The target was a bacterial CBS domain-containing protein, possibly represented here by a single domain, and the binder was a nanobody (VHH).

Target sequence: MKGEKRVKDLLIPLSDYPHLPFWATLKEALIQLSSSSESGMNMVLVFNEAYRLVGILTQVDILWGIEPKFARHYEDGVPVFWSDLLTQSARKRIMQPIKELMTPTKVTVDSNDSIMKASHIMLIENQDILAVKEDDRIVGVIRLEDIFREVIELLVELEG

Starting nanobody sequence: QVQLVESGGGLVQAGDSLRLSCAASGRTISDYDMAWFRQAPGKEREFVAAILVLFNSAYYADSVRGRFTISKDNAKNTVNLRMNSLKSEDTAIYYCAALEGGRSGSAFKAESYDYWGQGTQVTVSS

The site on the target combined strand residues, including His19, Leu20, Pro21 and Phe47, with loops bearing Trp23 and the stretch from Asn48 to Arg52. The nanobody approached it mainly through CDR2 and CDR3. All structures and binding effects described here were predicted by computation; none was measured.

Numbering runs sequentially along each chain, rather than following an antibody scheme. Each round mutated the current lead, the best nanobody up to that point, and was compared with it.

## Round 1: position 99

The mutation p.Leu99Arg was favored by the calculation and became the current lead. Leu99, in CDR3, had made no stable contact, whereas arginine hydrogen-bonded to the backbone of the target's Glu49. The binder's Asp33 also began to pack against target Tyr51. A long hydrogen-bond donor plausibly suited this acidic loop better than leucine.

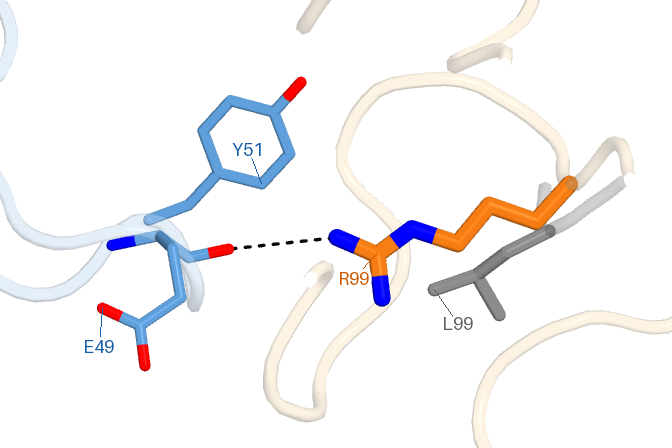
Close-up of p.Leu99Arg with target Glu49 and Tyr51, showing the old side chain in gray, the new one in orange and target residues in blue. These views use one predicted model apiece and draw its polar contacts as dashes; some don't hold up in repeat predictions, and the text doesn't count them.

## Round 2: positions 57 and 106

The calculation disfavored p.Ser57Met + p.Ser106Ala. In CDR2, methionine exchanged the serine's hydrogen bond to target Trp23 for packing on Pro21 and Ala24. In CDR3, alanine gave up a hydrogen bond and packing with target Glu49. Elsewhere, despite some added contacts, binder Phe108 left Trp23 and binder Arg103 neared the like-charged target Arg137. Losing the hydroxyls may have mattered, but neither mutation was isolated.

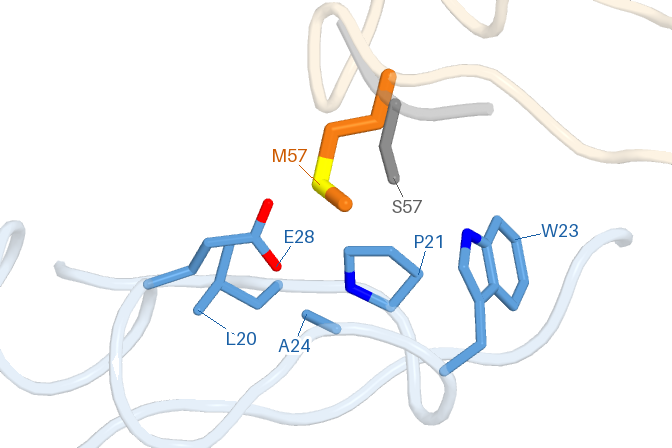
The p.Ser57Met mutation with target Leu20, Pro21, Trp23, Ala24 and Glu28.

## Round 3: position 101

With p.Gly101Gln, the calculation showed no clear preference, and the current lead was kept. Glutamine packed on target Tyr51, which the CDR3 glycine had only grazed, and binder Leu54 gained a backbone hydrogen bond to target His19. However, binder Asp33 stopped packing on Tyr51, so gains and losses may have cancelled.

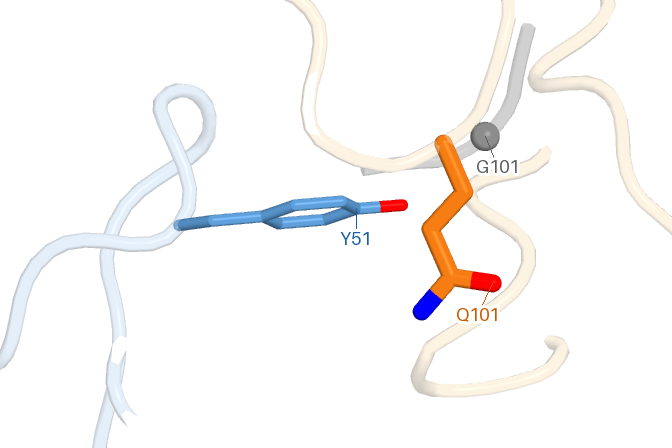
The p.Gly101Gln mutation with target Tyr51.

## Round 4: position 106

Introducing p.Ser106Asp was strongly disfavored, and no reliable pose emerged. Ser106 had packed against target Glu49 and hydrogen-bonded to it. Aspartate presumably matched that acidic partner poorly, being larger, negatively charged and normally unable to donate a side-chain hydrogen bond.

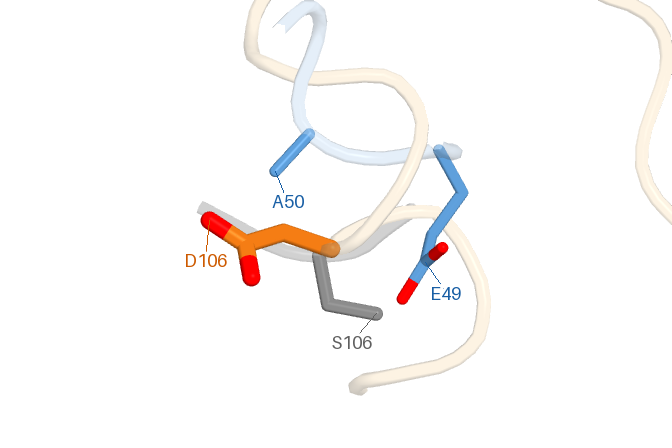
The p.Ser106Asp variant laid onto the earlier design's pose, with target Glu49 and Ala50.

## Round 5: positions 52 and 99

The pair p.Leu52Asn + p.Arg99His was heavily disfavored and could not be placed with confidence. The binder's Leu52, in CDR2, had packed on target Trp23, Glu49 and Tyr51, while Arg99 had reached the Glu49 backbone. Asparagine offered less nonpolar surface and histidine less reach, and either could have been responsible.

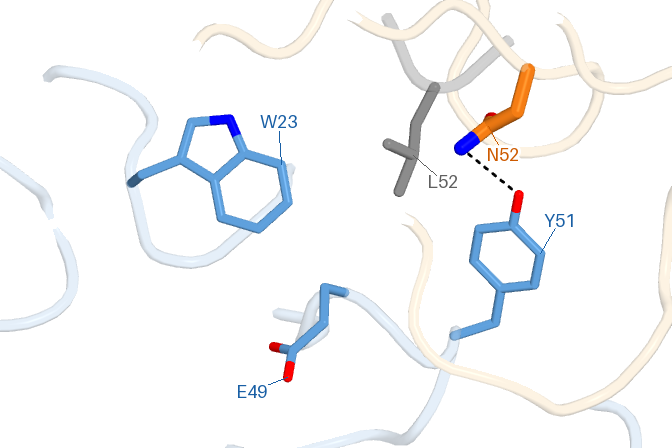
The p.Leu52Asn mutation with target Trp23, Glu49 and Tyr51.

## Round 6: positions 33 and 105

The calculation strongly disfavored p.Asp33Gly + p.Gly105Ala. Glycine in CDR1 retained neither the hydrogen bond nor the packing of Asp33 with target Tyr51. Position 105 in CDR3 only brushed target Glu49 and Ala50 before and after, although binder Ala107 lost its packing on Glu49. Removal of the aspartate was the more visible loss, but the added methyl could also have disturbed CDR3.

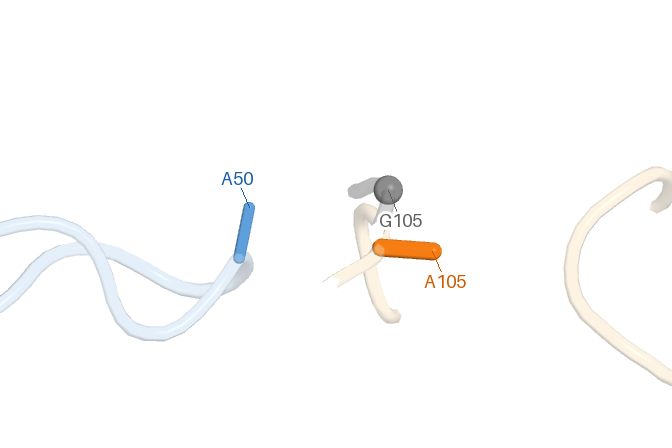
The p.Gly105Ala mutation with target Ala50.

## Round 7: position 58

The substitution p.Ala58Val was sharply disfavored, leaving the pose uncertain. Ala58, in CDR2, had hydrogen-bonded to target Trp23 through its backbone, which valine could in principle also do. The contacts therefore did not explain the result, although a branched side chain may have been hard to accommodate.

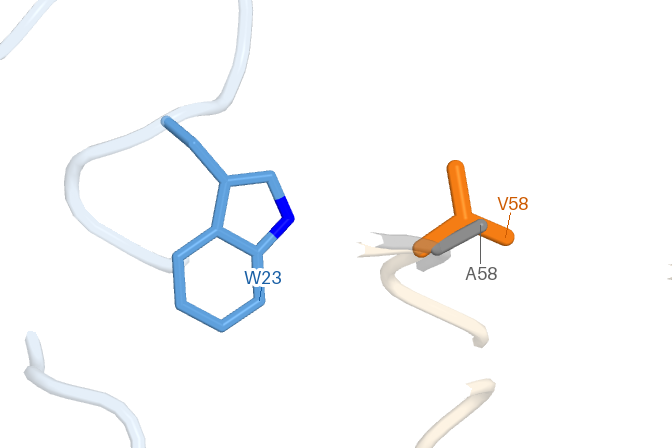
The p.Ala58Val variant laid onto the earlier design's pose, with target Trp23.

## Round 8: position 55

The calculation came out strongly against p.Phe55Tyr and gave no dependable pose. Phe55, in CDR2, had nestled among the target's His19, Leu20, Pro21, Phe47 and Tyr51. Tyrosine added only a hydroxyl, suggesting that this largely nonpolar pocket demanded a close match in shape and polarity.

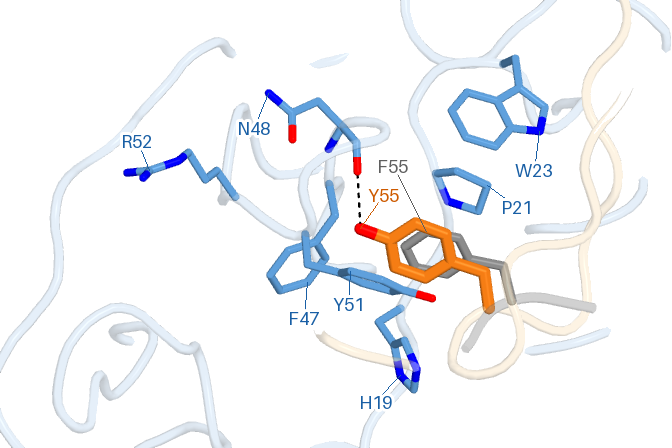
The p.Phe55Tyr mutation with target His19, Pro21, Trp23, Phe47, Asn48, Tyr51 and Arg52.

## Round 9: position 108

The mutation p.Phe108Tyr was strongly disfavored, with no trustworthy model of the complex. The CDR3 phenylalanine had rested against target Trp23 and Glu49. Its ring may have fitted too snugly to accept an extra polar group.

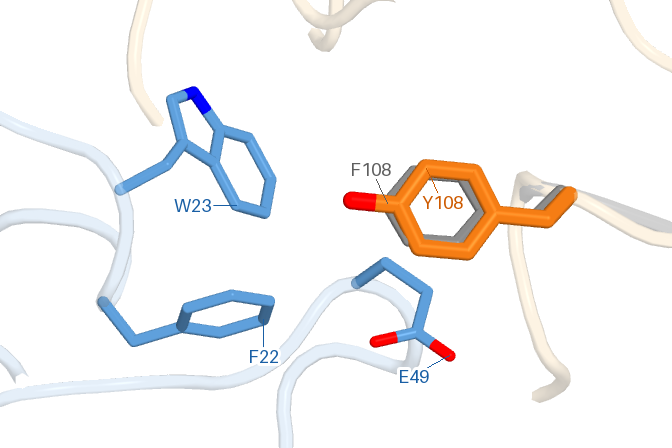
The p.Phe108Tyr variant laid onto the earlier design's pose, with target Phe22, Trp23 and Glu49.

## Round 10: positions 33 and 108

Combining p.Asp33Gly + p.Phe108Leu was heavily disfavored, and the binding mode was unresolved. The pair removed both the carboxylate that engaged target Tyr51 and the flat ring that lay against target Trp23 and Glu49. Because p.Asp33Gly had appeared in another strongly disfavored pair, the effect of leucine itself remained unclear.

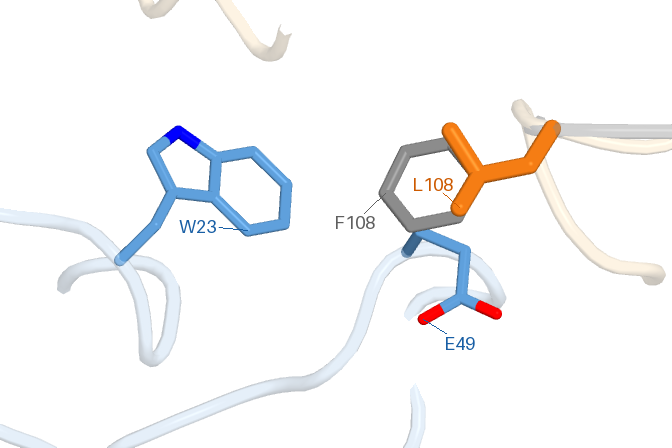
The variant containing p.Phe108Leu laid onto the earlier design's pose, with target Trp23 and Glu49.

## Round 11: positions 56 and 102

The calculation favored p.Asn56Pro + p.Gly102Leu, and both were carried forward with Arg99 as the current lead. Proline packed on target Leu20, where the CDR2 asparagine had lacked a lasting contact. Leucine packed on target Tyr51, which the CDR3 glycine had scarcely reached.

CDR2 contacts also shifted. Phe55 added packing on target Trp23, and Ser57 now bonded to Trp23 through its backbone while gaining a hydrogen bond to target Glu28. Binder Leu52 lost its packing on Trp23, and Leu54 its backbone bond to Tyr51. Extra nonpolar contact and a stiffer loop were plausible benefits, but neither mutation could be credited alone.

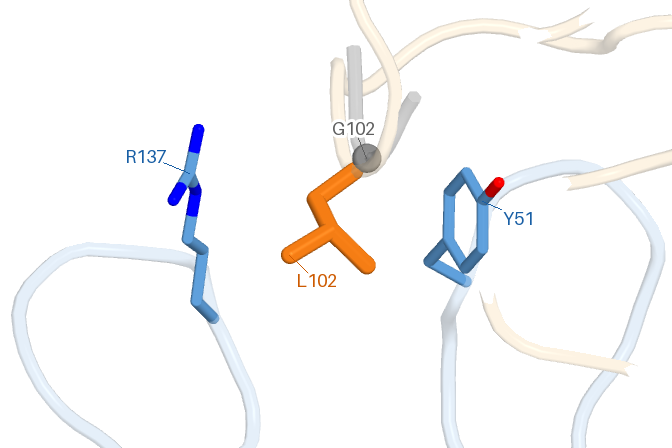
The p.Gly102Leu mutation with target Tyr51 and Arg137.

## Round 12: positions 59 and 102

The pair p.Tyr59Leu + p.Leu102Phe was disfavored. Leucine in CDR2 still packed on target Trp23, and phenylalanine kept the contact with target Tyr51 while extending to Arg137. Binder Phe108, however, lost its packing on Trp23. Poorer enclosure of that tryptophan may have outweighed the added contact.

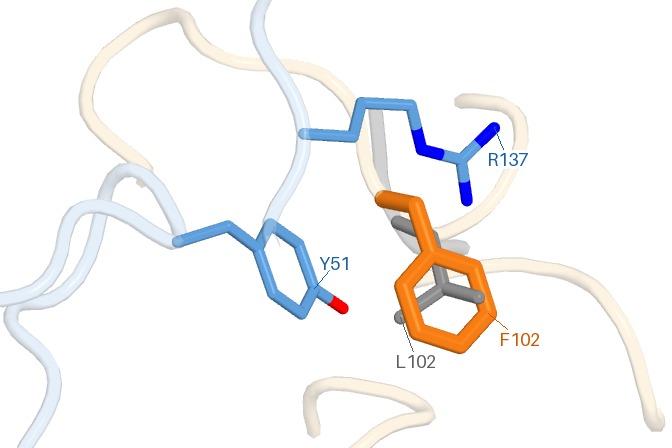
The p.Leu102Phe mutation with target Tyr51 and Arg137.

## Round 13: positions 33 and 55

For p.Asp33Phe + p.Phe55Met, the calculation was strongly unfavorable and settled on no reliable pose. Phenylalanine could not reproduce the hydrogen bond from binder Asp33 to target Tyr51. Flexible methionine might also have matched the pocket around target Pro21 and Phe47 less closely than the original ring. Their separate costs were unknown.

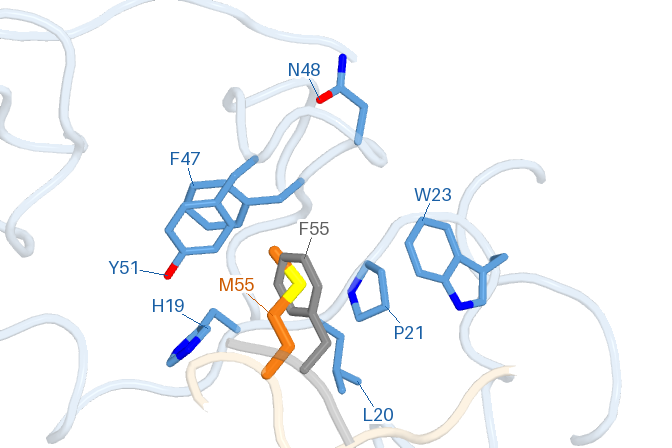
The p.Phe55Met mutation with target His19, Leu20, Pro21, Trp23, Phe47, Asn48 and Tyr51.

## Round 14: position 106

The mutation p.Ser106His was sharply disfavored, and its placement was uncertain. Histidine can donate a hydrogen bond, yet it did not substitute for serine beside target Glu49. Taken with the aspartate result, this suggested that size mattered here and that charge repulsion was an incomplete explanation.

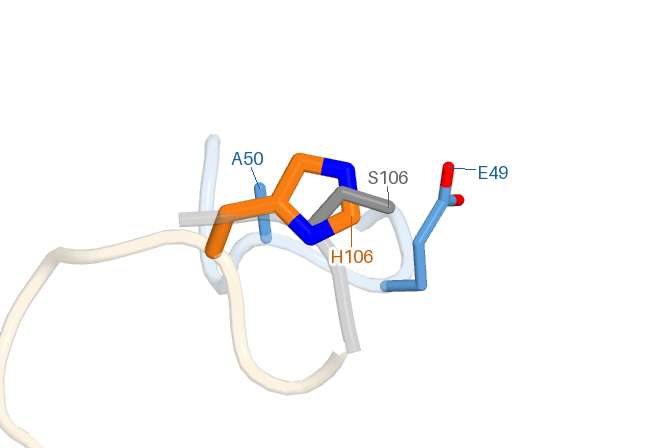
The p.Ser106His mutation with target Glu49 and Ala50.

## Round 15: positions 103 and 106

The calculation strongly disfavored p.Arg103Asn + p.Ser106Trp, yielding no credible pose. Arg103, in CDR3, had only skimmed target Ala50 and Tyr51, whereas Ser106 had engaged Glu49 directly. Crowding by tryptophan would agree with the earlier results at position 106, although losing the arginine might have contributed.

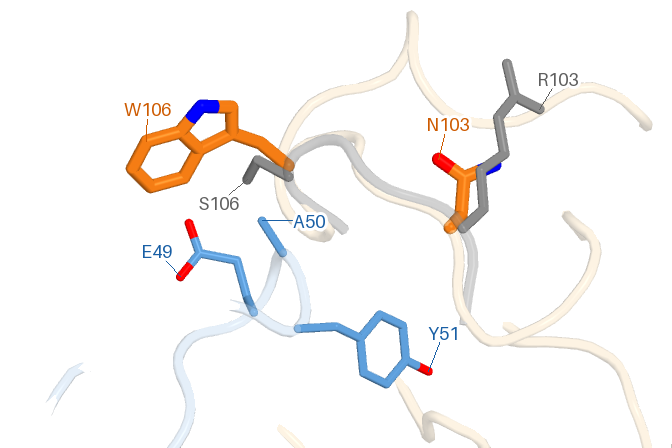
The p.Arg103Asn + p.Ser106Trp variant laid onto the earlier design's pose, with target Glu49, Ala50 and Tyr51.

## Round 16: position 54

The substitution p.Leu54Asn was disfavored. Leu54, in CDR2, had packed on target Leu14, His19 and Tyr51 and made a backbone hydrogen bond to His19. Asparagine kept only a glancing contact with His19. Binder Arg99 regained its bond to the target's Glu49 backbone, but this apparently did not offset the lost hydrophobic packing.

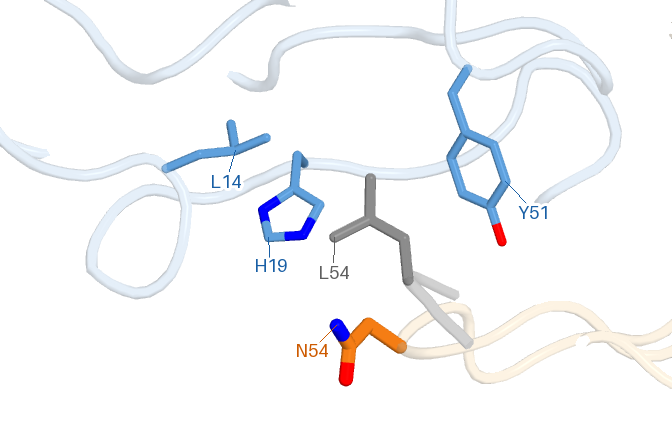
The p.Leu54Asn mutation with target Leu14, His19 and Tyr51.

## Round 17: positions 57 and 107

The calculation disfavored p.Ser57Tyr + p.Ala107Ser. Tyrosine preserved the backbone bond to target Trp23 and packed on Leu20, Pro21 and Glu28, but lost the hydrogen bond to Glu28. Ser107, in CDR3, bonded to the target's Glu49 backbone without the alanine's backbone-to-backbone pairing or packing. Binder Pro56 left Leu20, and binder Leu52 traded Tyr51 for Trp23. The new packing may have displaced better-fitting contacts, though the mutations were not separated.

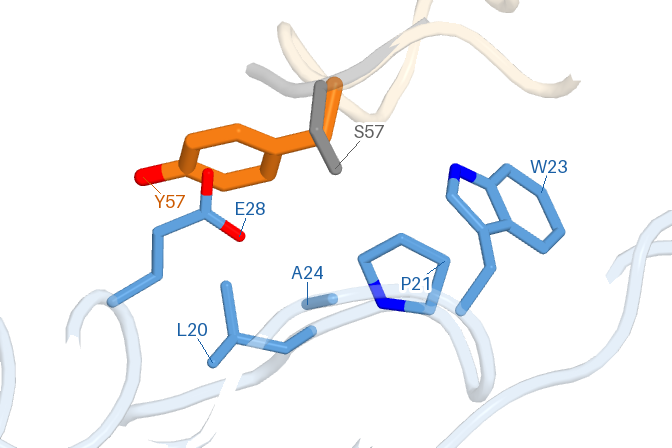
The p.Ser57Tyr mutation with target Leu20, Pro21, Trp23, Ala24 and Glu28.

## The resulting design and its site

The best design was that of round 11, carrying p.Asn56Pro + p.Leu99Arg + p.Gly102Leu. The calculation strongly favored it over the starting nanobody, with moderate confidence in the predicted interface.

Final sequence: QVQLVESGGGLVQAGDSLRLSCAASGRTISDYDMAWFRQAPGKEREFVAAILVLFPSAYYADSVRGRFTISKDNAKNTVNLRMNSLKSEDTAIYYCAAREGLRSGSAFKAESYDYWGQGTQVTVSS

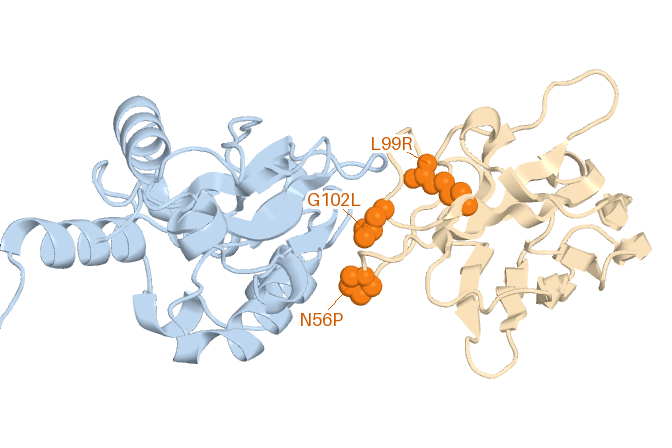
The whole final complex, with the target in pale blue, the binder in pale orange and side chains that differ from the start as orange spheres.

The predictions favored a binder that surrounded the target's Tyr51 and Trp23 and paired with its Glu49 loop. In CDR2, they preferred phenylalanine at 55 in the nonpolar pocket, hydrophobic leucine at 54 and alanine at 58. Binder Leu52 and Tyr59 supplied further packing, and Ser57 and Asp33 supplied hydrogen bonds, although these were changed only in pairs.

In CDR3, the predictions favored a small hydroxyl-bearing residue at 106 against target Glu49 and phenylalanine at 108 against Trp23, with Ala107 pairing to the target backbone between them. Arginine was preferred to leucine at 99, even though its hydrogen bond did not persist in the final model. Proline at 56 and leucine at 102 were favored together, covering target Leu20 and Tyr51.

The changes to avoid, according to the predictions, were hydroxyls on Phe55 or Phe108, a polar replacement for Leu54, branching at 58, and acidic or bulky residues at 106. Every pair that removed Asp33 was also strongly disfavored. Added contacts were favored when they came from little-used positions and left these anchors in place, though even then a gain was not assured.